The target is a YgiT-type zinc finger domain-containing protein from Kurthia.

Target sequence: MICGTCACKKEKILTSKIYLTMNGELLVGDIPATFCECGIHVSYSVEMEIEDYINEKNNTVTGIVHLSYNEL

Starting nanobody, numbered sequentially along the chain: QVQLQESGGGLVQAGGSLRLSCAASGQLGYIRTMGWFRQAPGKEREFVALISLSTDFTYYADSVQGRFTISRDNAETTVYLQMNSLKPEDTAVYYCAASGTVRTIYLADYDYWGQGTQVTVSS

Backbone model:
């Protein structure tokens, strides 16, 4: 798999990201991503799934809550 | 491609106000977050404020909370930063930025940047 930006080999990885909510933060692990010299890329469709969950939980998350992308 | 153009910078006395605008054009369908960053001379670019384009969720750096307000025009993709109670420490070049990442404060997640607008706050 070749990155269209840098023409380097892309590798499939799992990554973690912290997302803000109204009263807290959601640490989402096991996010499917690709990695190359340009950095880590999470696809639009994966970001949309995470966004839907964040919007649903925006008012109920307090502090830092950890979960896996597979639990969405 | 996304193009961002800032406007509204200038010189203002401490305690005064300015309103920055960022006009966005191009392929906006994949953009999830727009934000403002700033860079003072000799310092690293730092996060100021963000707005989520799906729900208008907003988030601010501690240094500007309560003084700055980010908003947007639903009819046009224009994002505003209302800056009140300005301090000399707010002097910087202000950059509008856009990201396909949801609700991110991290500079590395922003793929599109404007050229910047200078804000100078005199004491």
């Amino acid at each position: 798999m070749i990155c269209g930006t840098c023409a380097c080999k892309k590798e499939k990885i799992l990554t973690s990201k912290i997302y803000l909510t109204m009263n807290g933060e959601l640490l989402v692990g096991d996010i499917p991503a690709t990695f190359c010299e340009c950095g880590i890329h999470v696809s639009y469709s994966v970001e949309m799934e995470i966004e839907d969950y964040i919007n649903e939980k925006n008012n109920t998350v307090t502090g830092i809550v950890h979960l896996s992308y597979n639990e969405l | 491609q996304v193009q961002l153009q800032e406007s509204g910078g200038g010189l203002v006395q401490a305690g005064g106000s300015l309103r920055l605008s960022c006009a966005a054009s191009g392929q906006l369908g994949y953009i999830r977050t727009m934000g403002w960053f700033r860079q003072a001379p000799g310092k690293e670019r730092e996060f100021v404020a963000l707005i989520s384009l799906s729900t208008d969720f907003t988030y601010y750096a501690d240094s500007v909370q309560g003084r700055f307000t980010i908003s947007r025009d639903n009819a046009e993709t224009t994002v505003y930063l209302q800056m009140n109670s300005l301090k000399p420490e707010d002097t910087a070049v202000y950059y509008c930025a856009a990201s396909g990442t949801v609700r991110t404060i991290y500079l590395a997640d922003y793929d599109y940047w404007g050229q910047g607008t200078q804000v100078t706050v005199s004491s």

Every structure and outcome here is a computer prediction, and none has been tested in the lab.

## Glutamine at 103

How is predicted binding affected by R103Q? The nanobody's Arg103, in the CDR3 loop, hydrogen bonds to the backbone of the target's Leu20, reaches Asn55 and Asn58, and rests against Ile54.

Hardly at all, so the working design stays as it is. Gln103 gives up the helix residues but holds Leu20 through both its side chain and its backbone. Nearby, the binder's Thr101 picks up target Tyr19, and small adjustments like this may offset the loss.

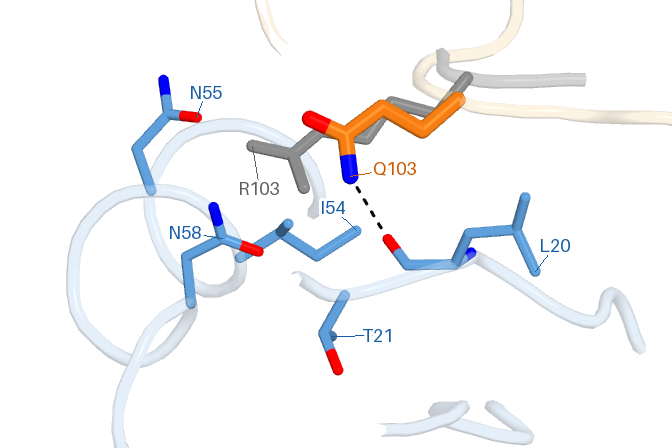
R103Q near target Leu20, Ile54, Asn55 and Asn58, with the old side chain gray, the new one orange and target residues blue. These views use one predicted model apiece and draw its polar contacts as dashes; the text goes by what most predictions agree on, which may be fewer bonds.

## Changes in all three loops

Does Y30D+S54T+T101P raise predicted binding? In CDR1, Tyr30 lies against the target's Tyr44. In CDR2, Ser54 hydrogen bonds to target Glu51, while Thr101 in CDR3 bonds to Lys17 and touches Glu47.

No, it lowers it, and the variant is dropped. With no reliable pose to inspect, the cause is uncertain. Proline lacks threonine's hydroxyl and constrains the backbone, and aspartate is a poor substitute for an aromatic ring, so either could contribute.

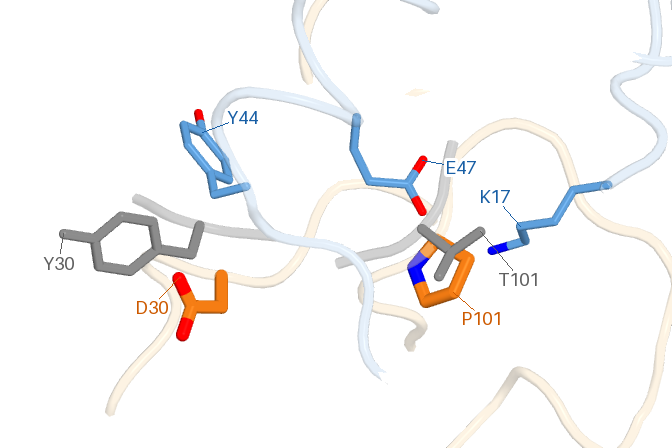
T101P and Y30D with target Lys17, Tyr44 and Glu47.

## Positions 30 and 105

How does Y30H+I105R compare with the working design in predicted affinity? Tyr30 sits against the target's Tyr44, and Ile105 in CDR3 only grazes target Leu20.

It comes out ahead, and both mutations carry forward. His30 keeps a ring against Tyr44. Arg105 lies along Leu20 and forms a salt bridge with target Glu25, a good use of a long, greasy stem with a charged tip. That bridge is a plausible source of the gain, though neither mutation is tried alone.

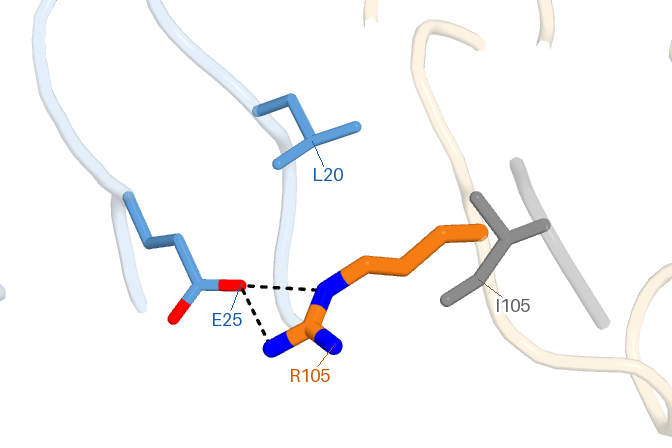
I105R with target Leu20 and Glu25.

## Arginine and isoleucine in CDR3

If G100R+T101I were built, would it be expected to beat the working design? Gly100 just brushes the target's Glu47. Thr101 hydrogen bonds to target Lys17 and nestles against Tyr19 and Glu47.

Probably not; it is predicted to fall far short, with no dependable binding pose. Isoleucine branches like threonine but is larger and has no hydroxyl, which may leave the charged Lys17 and Glu47 facing a purely nonpolar group. Replacing a flexible glycine could also matter.

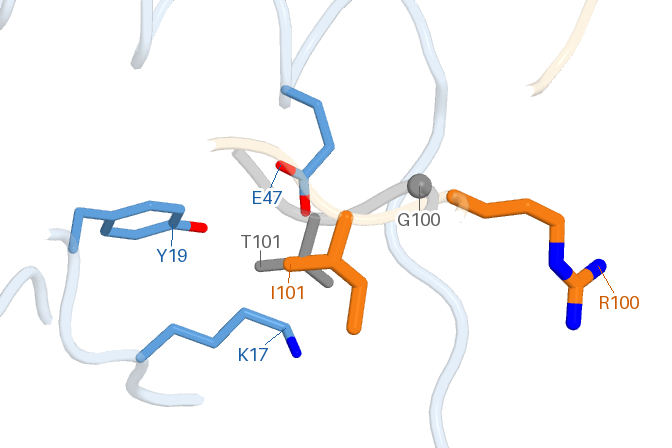
T101I and G100R with target Lys17, Tyr19 and Glu47.

## Positions 30 and 101

What does H30I+T101Q do to predicted binding? His30 covers the target's Tyr44, and Thr101 sits among target Lys17, Tyr19 and Glu47.

It weakens it sharply, and the variant is set aside without a trustworthy pose. Glutamine can still hydrogen bond, but its polar end lies farther from the backbone and may overshoot this site. The loss of the ring at 30 is another possible cause.

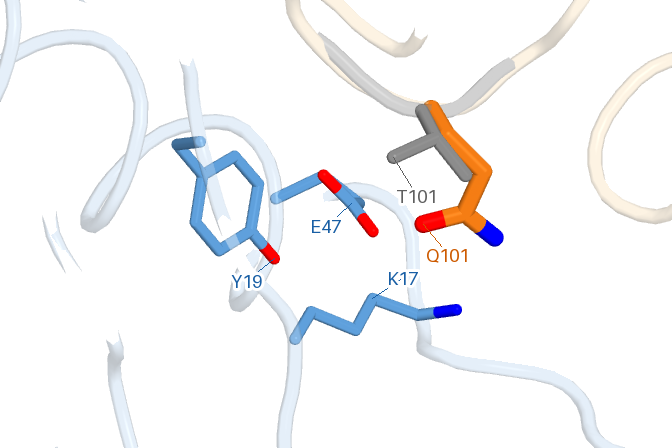
T101Q with target Lys17, Tyr19 and Glu47.

## A pair of aspartates

Does G100D+T101D improve predicted binding? Both Gly100 and Thr101 lie near the target's Glu47, and Thr101 also contacts Lys17 and Tyr19.

It doesn't; predicted binding drops steeply and no convincing complex emerges. An aspartate could in principle pair with Lys17, but these negative charges would also sit beside Glu47 and each other. Repulsion is a reasonable guess.

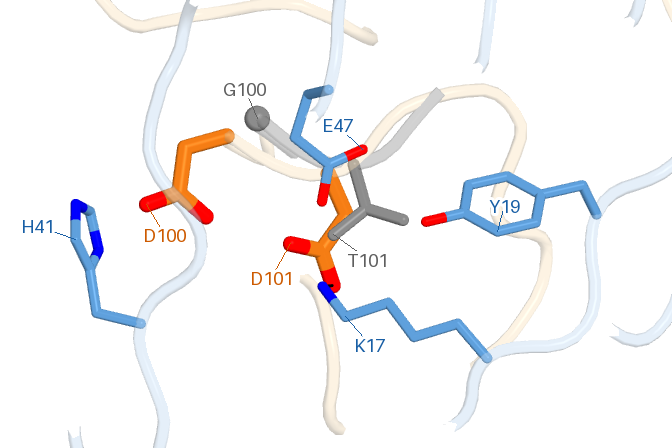
T101D and G100D with target Lys17, Tyr19, His41 and Glu47.

## Further along CDR3

Where does V102Y+R105F+Y106N stand against the working design in predicted affinity? Val102 fits against the target's Tyr19 and Glu51, with its backbone bonded to Glu47. Arg105 contacts target Leu20 and Glu25, and Tyr106 leans on Ile18.

Far behind, and its pose is unresolved. Tyrosine may be too bulky for valine's place between the target's strand and helix, and phenylalanine cannot keep the Glu25 salt bridge. Tyr106 changes too, so the blame can't be assigned.

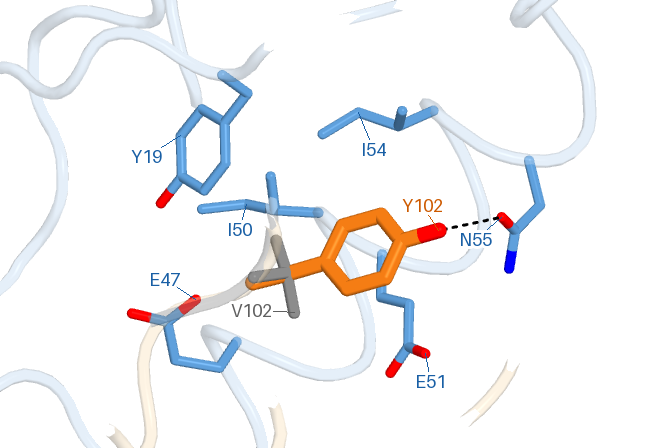
V102Y with target Tyr19, Glu47, Glu51 and Ile54.

## Positions 100 and 103

Would G100H+R103Q be expected to bind more tightly than the working design? Gly100 has only a glancing contact with the target's Glu47, while Arg103 engages target Leu20, Ile54 and Asn55.

Most likely, yes, and it becomes the working design. His100 still only skims Glu47, Gln103 keeps the hydrogen bonds to the Leu20 backbone, and the binder's Val102 settles against Glu47. These contacts don't readily explain the gain. R103Q alone was neutral, which points toward His100, but that comparison used an earlier design.

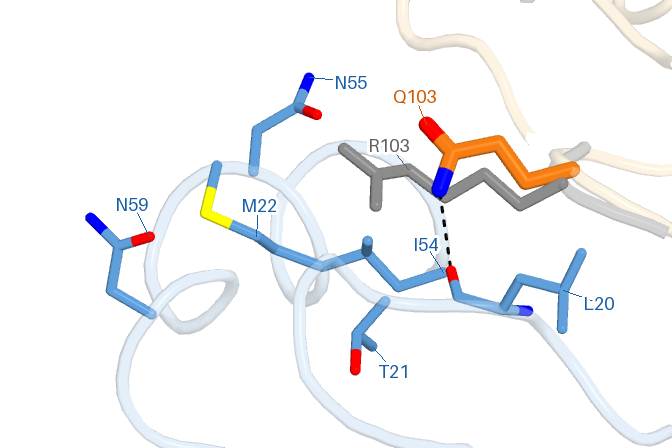
R103Q with target Leu20, Ile54 and Asn55.

## Threonine at 102

How does predicted binding respond to V102T? Val102 presses against the target's Tyr19, Glu47 and Glu51, and its backbone hydrogen bonds to Glu47.

It improves, and Thr102 is kept. Threonine has nearly the shape of valine, with a hydroxyl in place of a methyl. It stays against Tyr19 and Glu51 and adds a hydrogen bond to Glu51, while the neighboring Thr101 takes over bonding to Glu47. With only one mutation, the credit is clear, and the likely reason is that a nearby carboxylate gains a polar partner without added bulk.

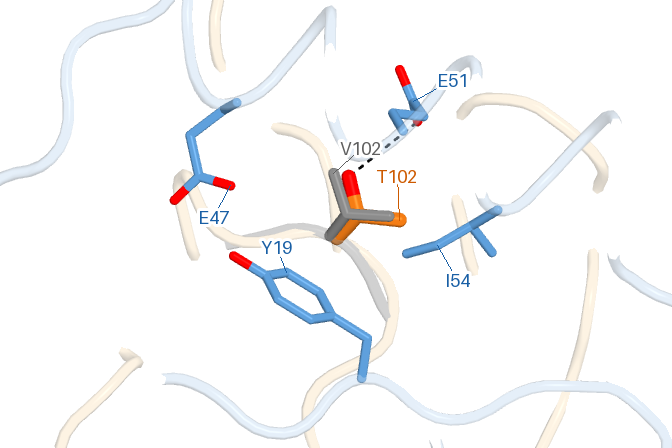
V102T with target Tyr19, Glu47, Glu51 and Ile54.

## Methionine at 50, valine at 103

Does L50M+Q103V strengthen predicted binding? Leu50 in CDR2 scarcely reaches the target's Leu20. Gln103 bonds to the Leu20 backbone through both its own backbone and its side chain.

No, it weakens it greatly, and the variant is discarded. Met50 does pack against Leu20, and Val103 meets target Tyr19 and retains the backbone pairing. But valine has no side-chain donor to offer Leu20, and Thr101 loses its bond to Glu47. The new packing may not repay those polar losses.

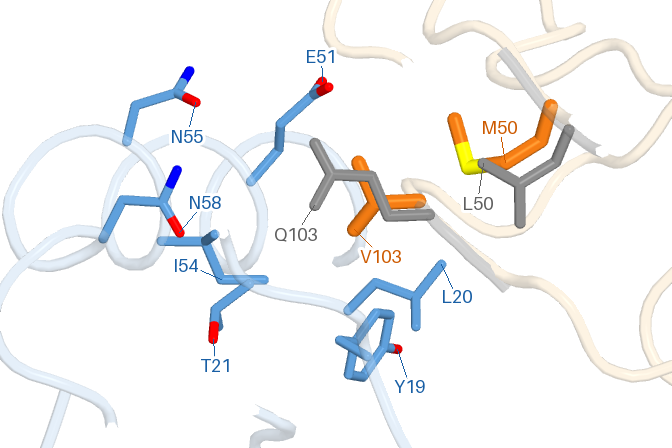
Q103V and L50M with target Tyr19, Leu20, Thr21 and Asn55.

## Positions 100 and 106

How does the predicted affinity of H100R+Y106F compare with that of the working design? His100 lightly touches the target's Glu47, and Tyr106 rests on target Ile18.

The two match closely, so the working design is unchanged. Arg100 finds a hydrogen bond to target His41, and Phe106 keeps the Ile18 contact, suggesting that the tyrosine hydroxyl matters little. Since arginine is tolerated at 100 here, T101I looks the likelier culprit in the earlier G100R+T101I variant.

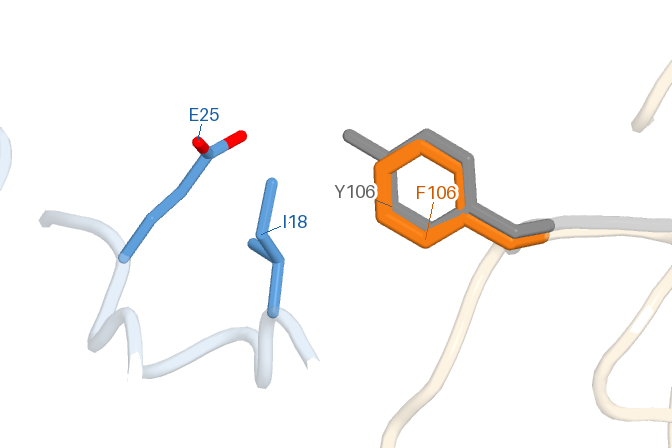
Y106F with target Ile18 and Glu25.

## A pair of valines

Would H30V+Q103V be predicted to outdo the working design? His30 contacts the target's Tyr44, and Gln103 hydrogen bonds to the backbone of target Leu20.

No, it would probably be much weaker, and it yields no credible pose. Both variants containing Val103 fare badly, which supports a need for a side-chain donor there. Still, each has a second mutation, and Val30 may be too short to cover Tyr44.

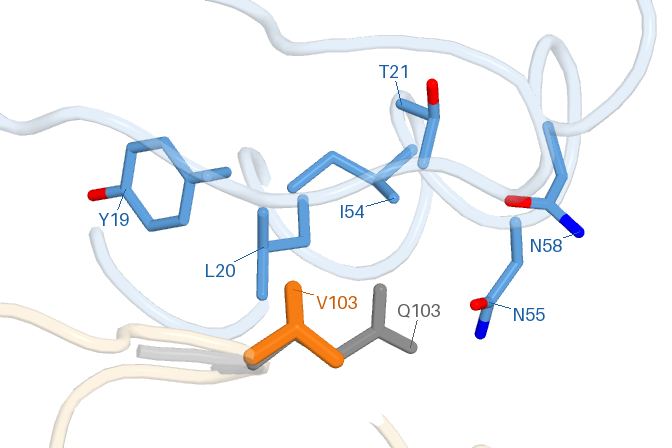
Q103V with target Tyr19, Leu20, Ile54 and Asn55.

## Positions 29, 103 and 106

What happens to predicted binding with G29S+Q103R+Y106I? Gly29 in CDR1 sits at the fringe of the target's Tyr44, Gln103 holds the backbone of target Leu20, and Tyr106 lies on Ile18.

It rises, and all three mutations join the working design. The restored Arg103 keeps the Leu20 bonds, packs against Leu20, Ile54 and Asn58, and hydrogen bonds to Asn55 and Asn58. Ser29 remains peripheral, and Ile106 has no lasting target contact. Arginine's reach is an appealing explanation, but it was about even with glutamine earlier, so the other mutations or the changed loop may matter too.

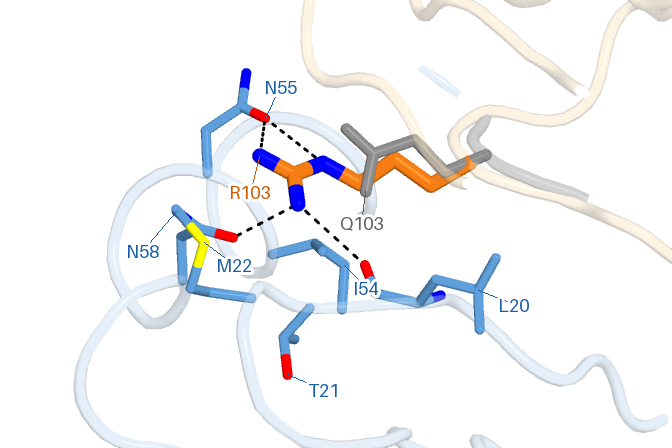
Q103R with target Leu20, Ile54, Asn55 and Asn58.

## Arginine at 55

Does T55R increase predicted binding? The nanobody's Thr55, in CDR2, sits against Asn55 on the target's helix.

It doesn't; this single mutation causes a large predicted loss and leaves the pose uncertain. Although the helix carries acidic residues, arginine may be too long for this spot, or may crowd the binder's Arg103, which also reaches Asn55.

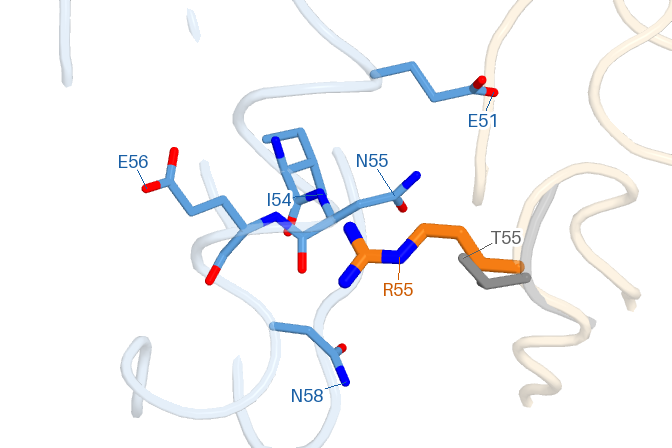
T55R, laid onto the working design's pose, with target Glu51, Ile54, Asn55 and Glu56.

## Positions 104 and 109

How does T104Y+D109N measure up in predicted affinity? In CDR3, Thr104 makes only slight contact with the target's Ile18, as does Asp109 with target Lys17.

It falls far below the working design, with no well-defined pose. Such light contacts don't explain so large a drop. Tyrosine might crowd the target's strand, asparagine might remove a useful attraction to Lys17, or either might reshape the loop.

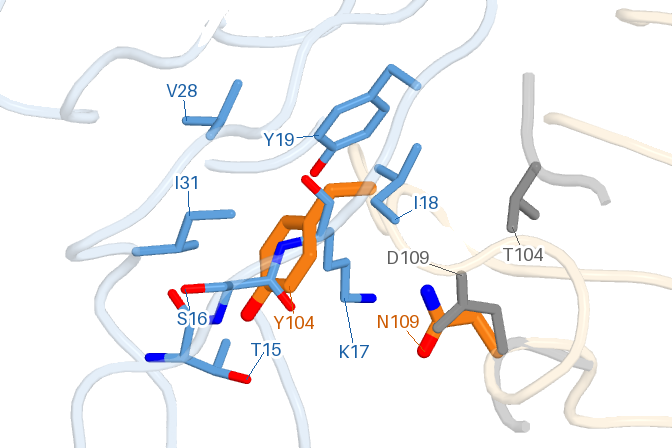
T104Y and D109N, laid onto the working design's pose, with target Lys17, Ile18 and Tyr19.

## Positions 57 and 101

If F57G+T101E were made, would it be expected to bind better? Phe57 in CDR2 covers the target's Leu20 and Thr21. Thr101 hydrogen bonds to target Lys17 and Glu47 and touches Tyr19.

Probably not; the prediction is far weaker, and the binder finds no reliable position. Glycine removes the ring from a hydrophobic patch, while glutamate brings a longer, negative side chain toward Glu47. Either could be damaging.

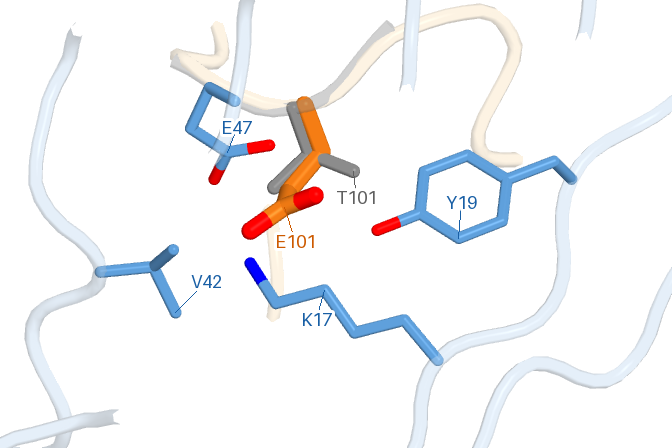
T101E, laid onto the working design's pose, with target Lys17, Tyr19 and Glu47.

## Positions 30 and 59

How is predicted binding affected by H30M+Y59I? His30 lies against the target's Tyr44, and Tyr59 in CDR2 against target Leu20.

It declines, and the variant is not kept. Met30 and Ile59 touch the same partners as before, so the contacts alone don't account for it. Flat rings may fit these surfaces better, at one position or both.

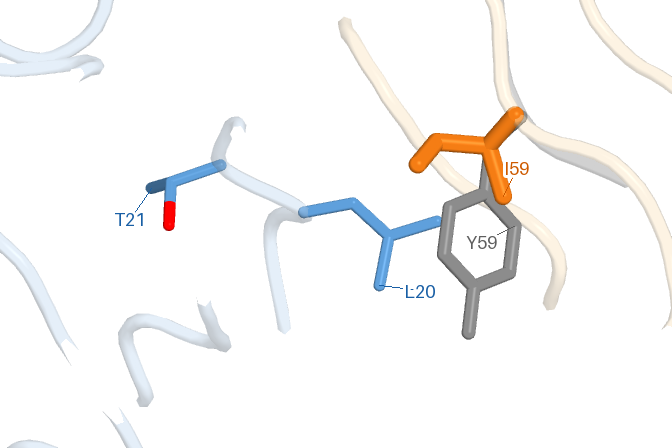
Y59I with target Leu20 and Thr21.

## What the predictions favor

The best design overall carries G29S+Y30H+G100H+V102T+I105R+Y106I. It has a confidently modelled interface and is predicted to bind far better than the starting nanobody.

Final sequence: QVQLQESGGGLVQAGGSLRLSCAASGQLSHIRTMGWFRQAPGKEREFVALISLSTDFTYYADSVQGRFTISRDNAETTVYLQMNSLKPEDTAVYYCAASHTTRTRILADYDYWGQGTQVTVSS

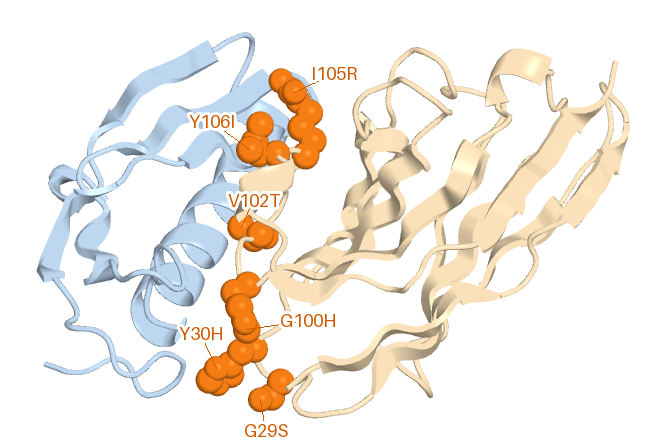
The final complex, with the target pale blue, the binder pale orange and side chains that differ from the start as orange spheres.

The predictions favor a CDR3 that links the target's strand to its helix with small polar residues. Thr101 bonds to Lys17 and Glu47, and every variant replacing it does worse, though always alongside other mutations. Thr102, against Tyr19 and Glu51, is the clearest single improvement. Position 103 appears to need a long hydrogen-bond donor, arginine or glutamine, for the Leu20 backbone.

Around that core, the favored binder covers target Leu20 with Phe57, Tyr59 and the stem of Arg105, and keeps a ring at 30 against Tyr44. Positive charges sit where they have acidic partners: Arg105 with Glu25, and CDR1's Arg32 with Glu51. Positions 100 and 106 are more forgiving.

The predictions argue against arginine at 55 and, less directly, against acids near Glu47, bulk at 101, 102 or 104, valine at 103, and loss of the rings facing Leu20 and Tyr44.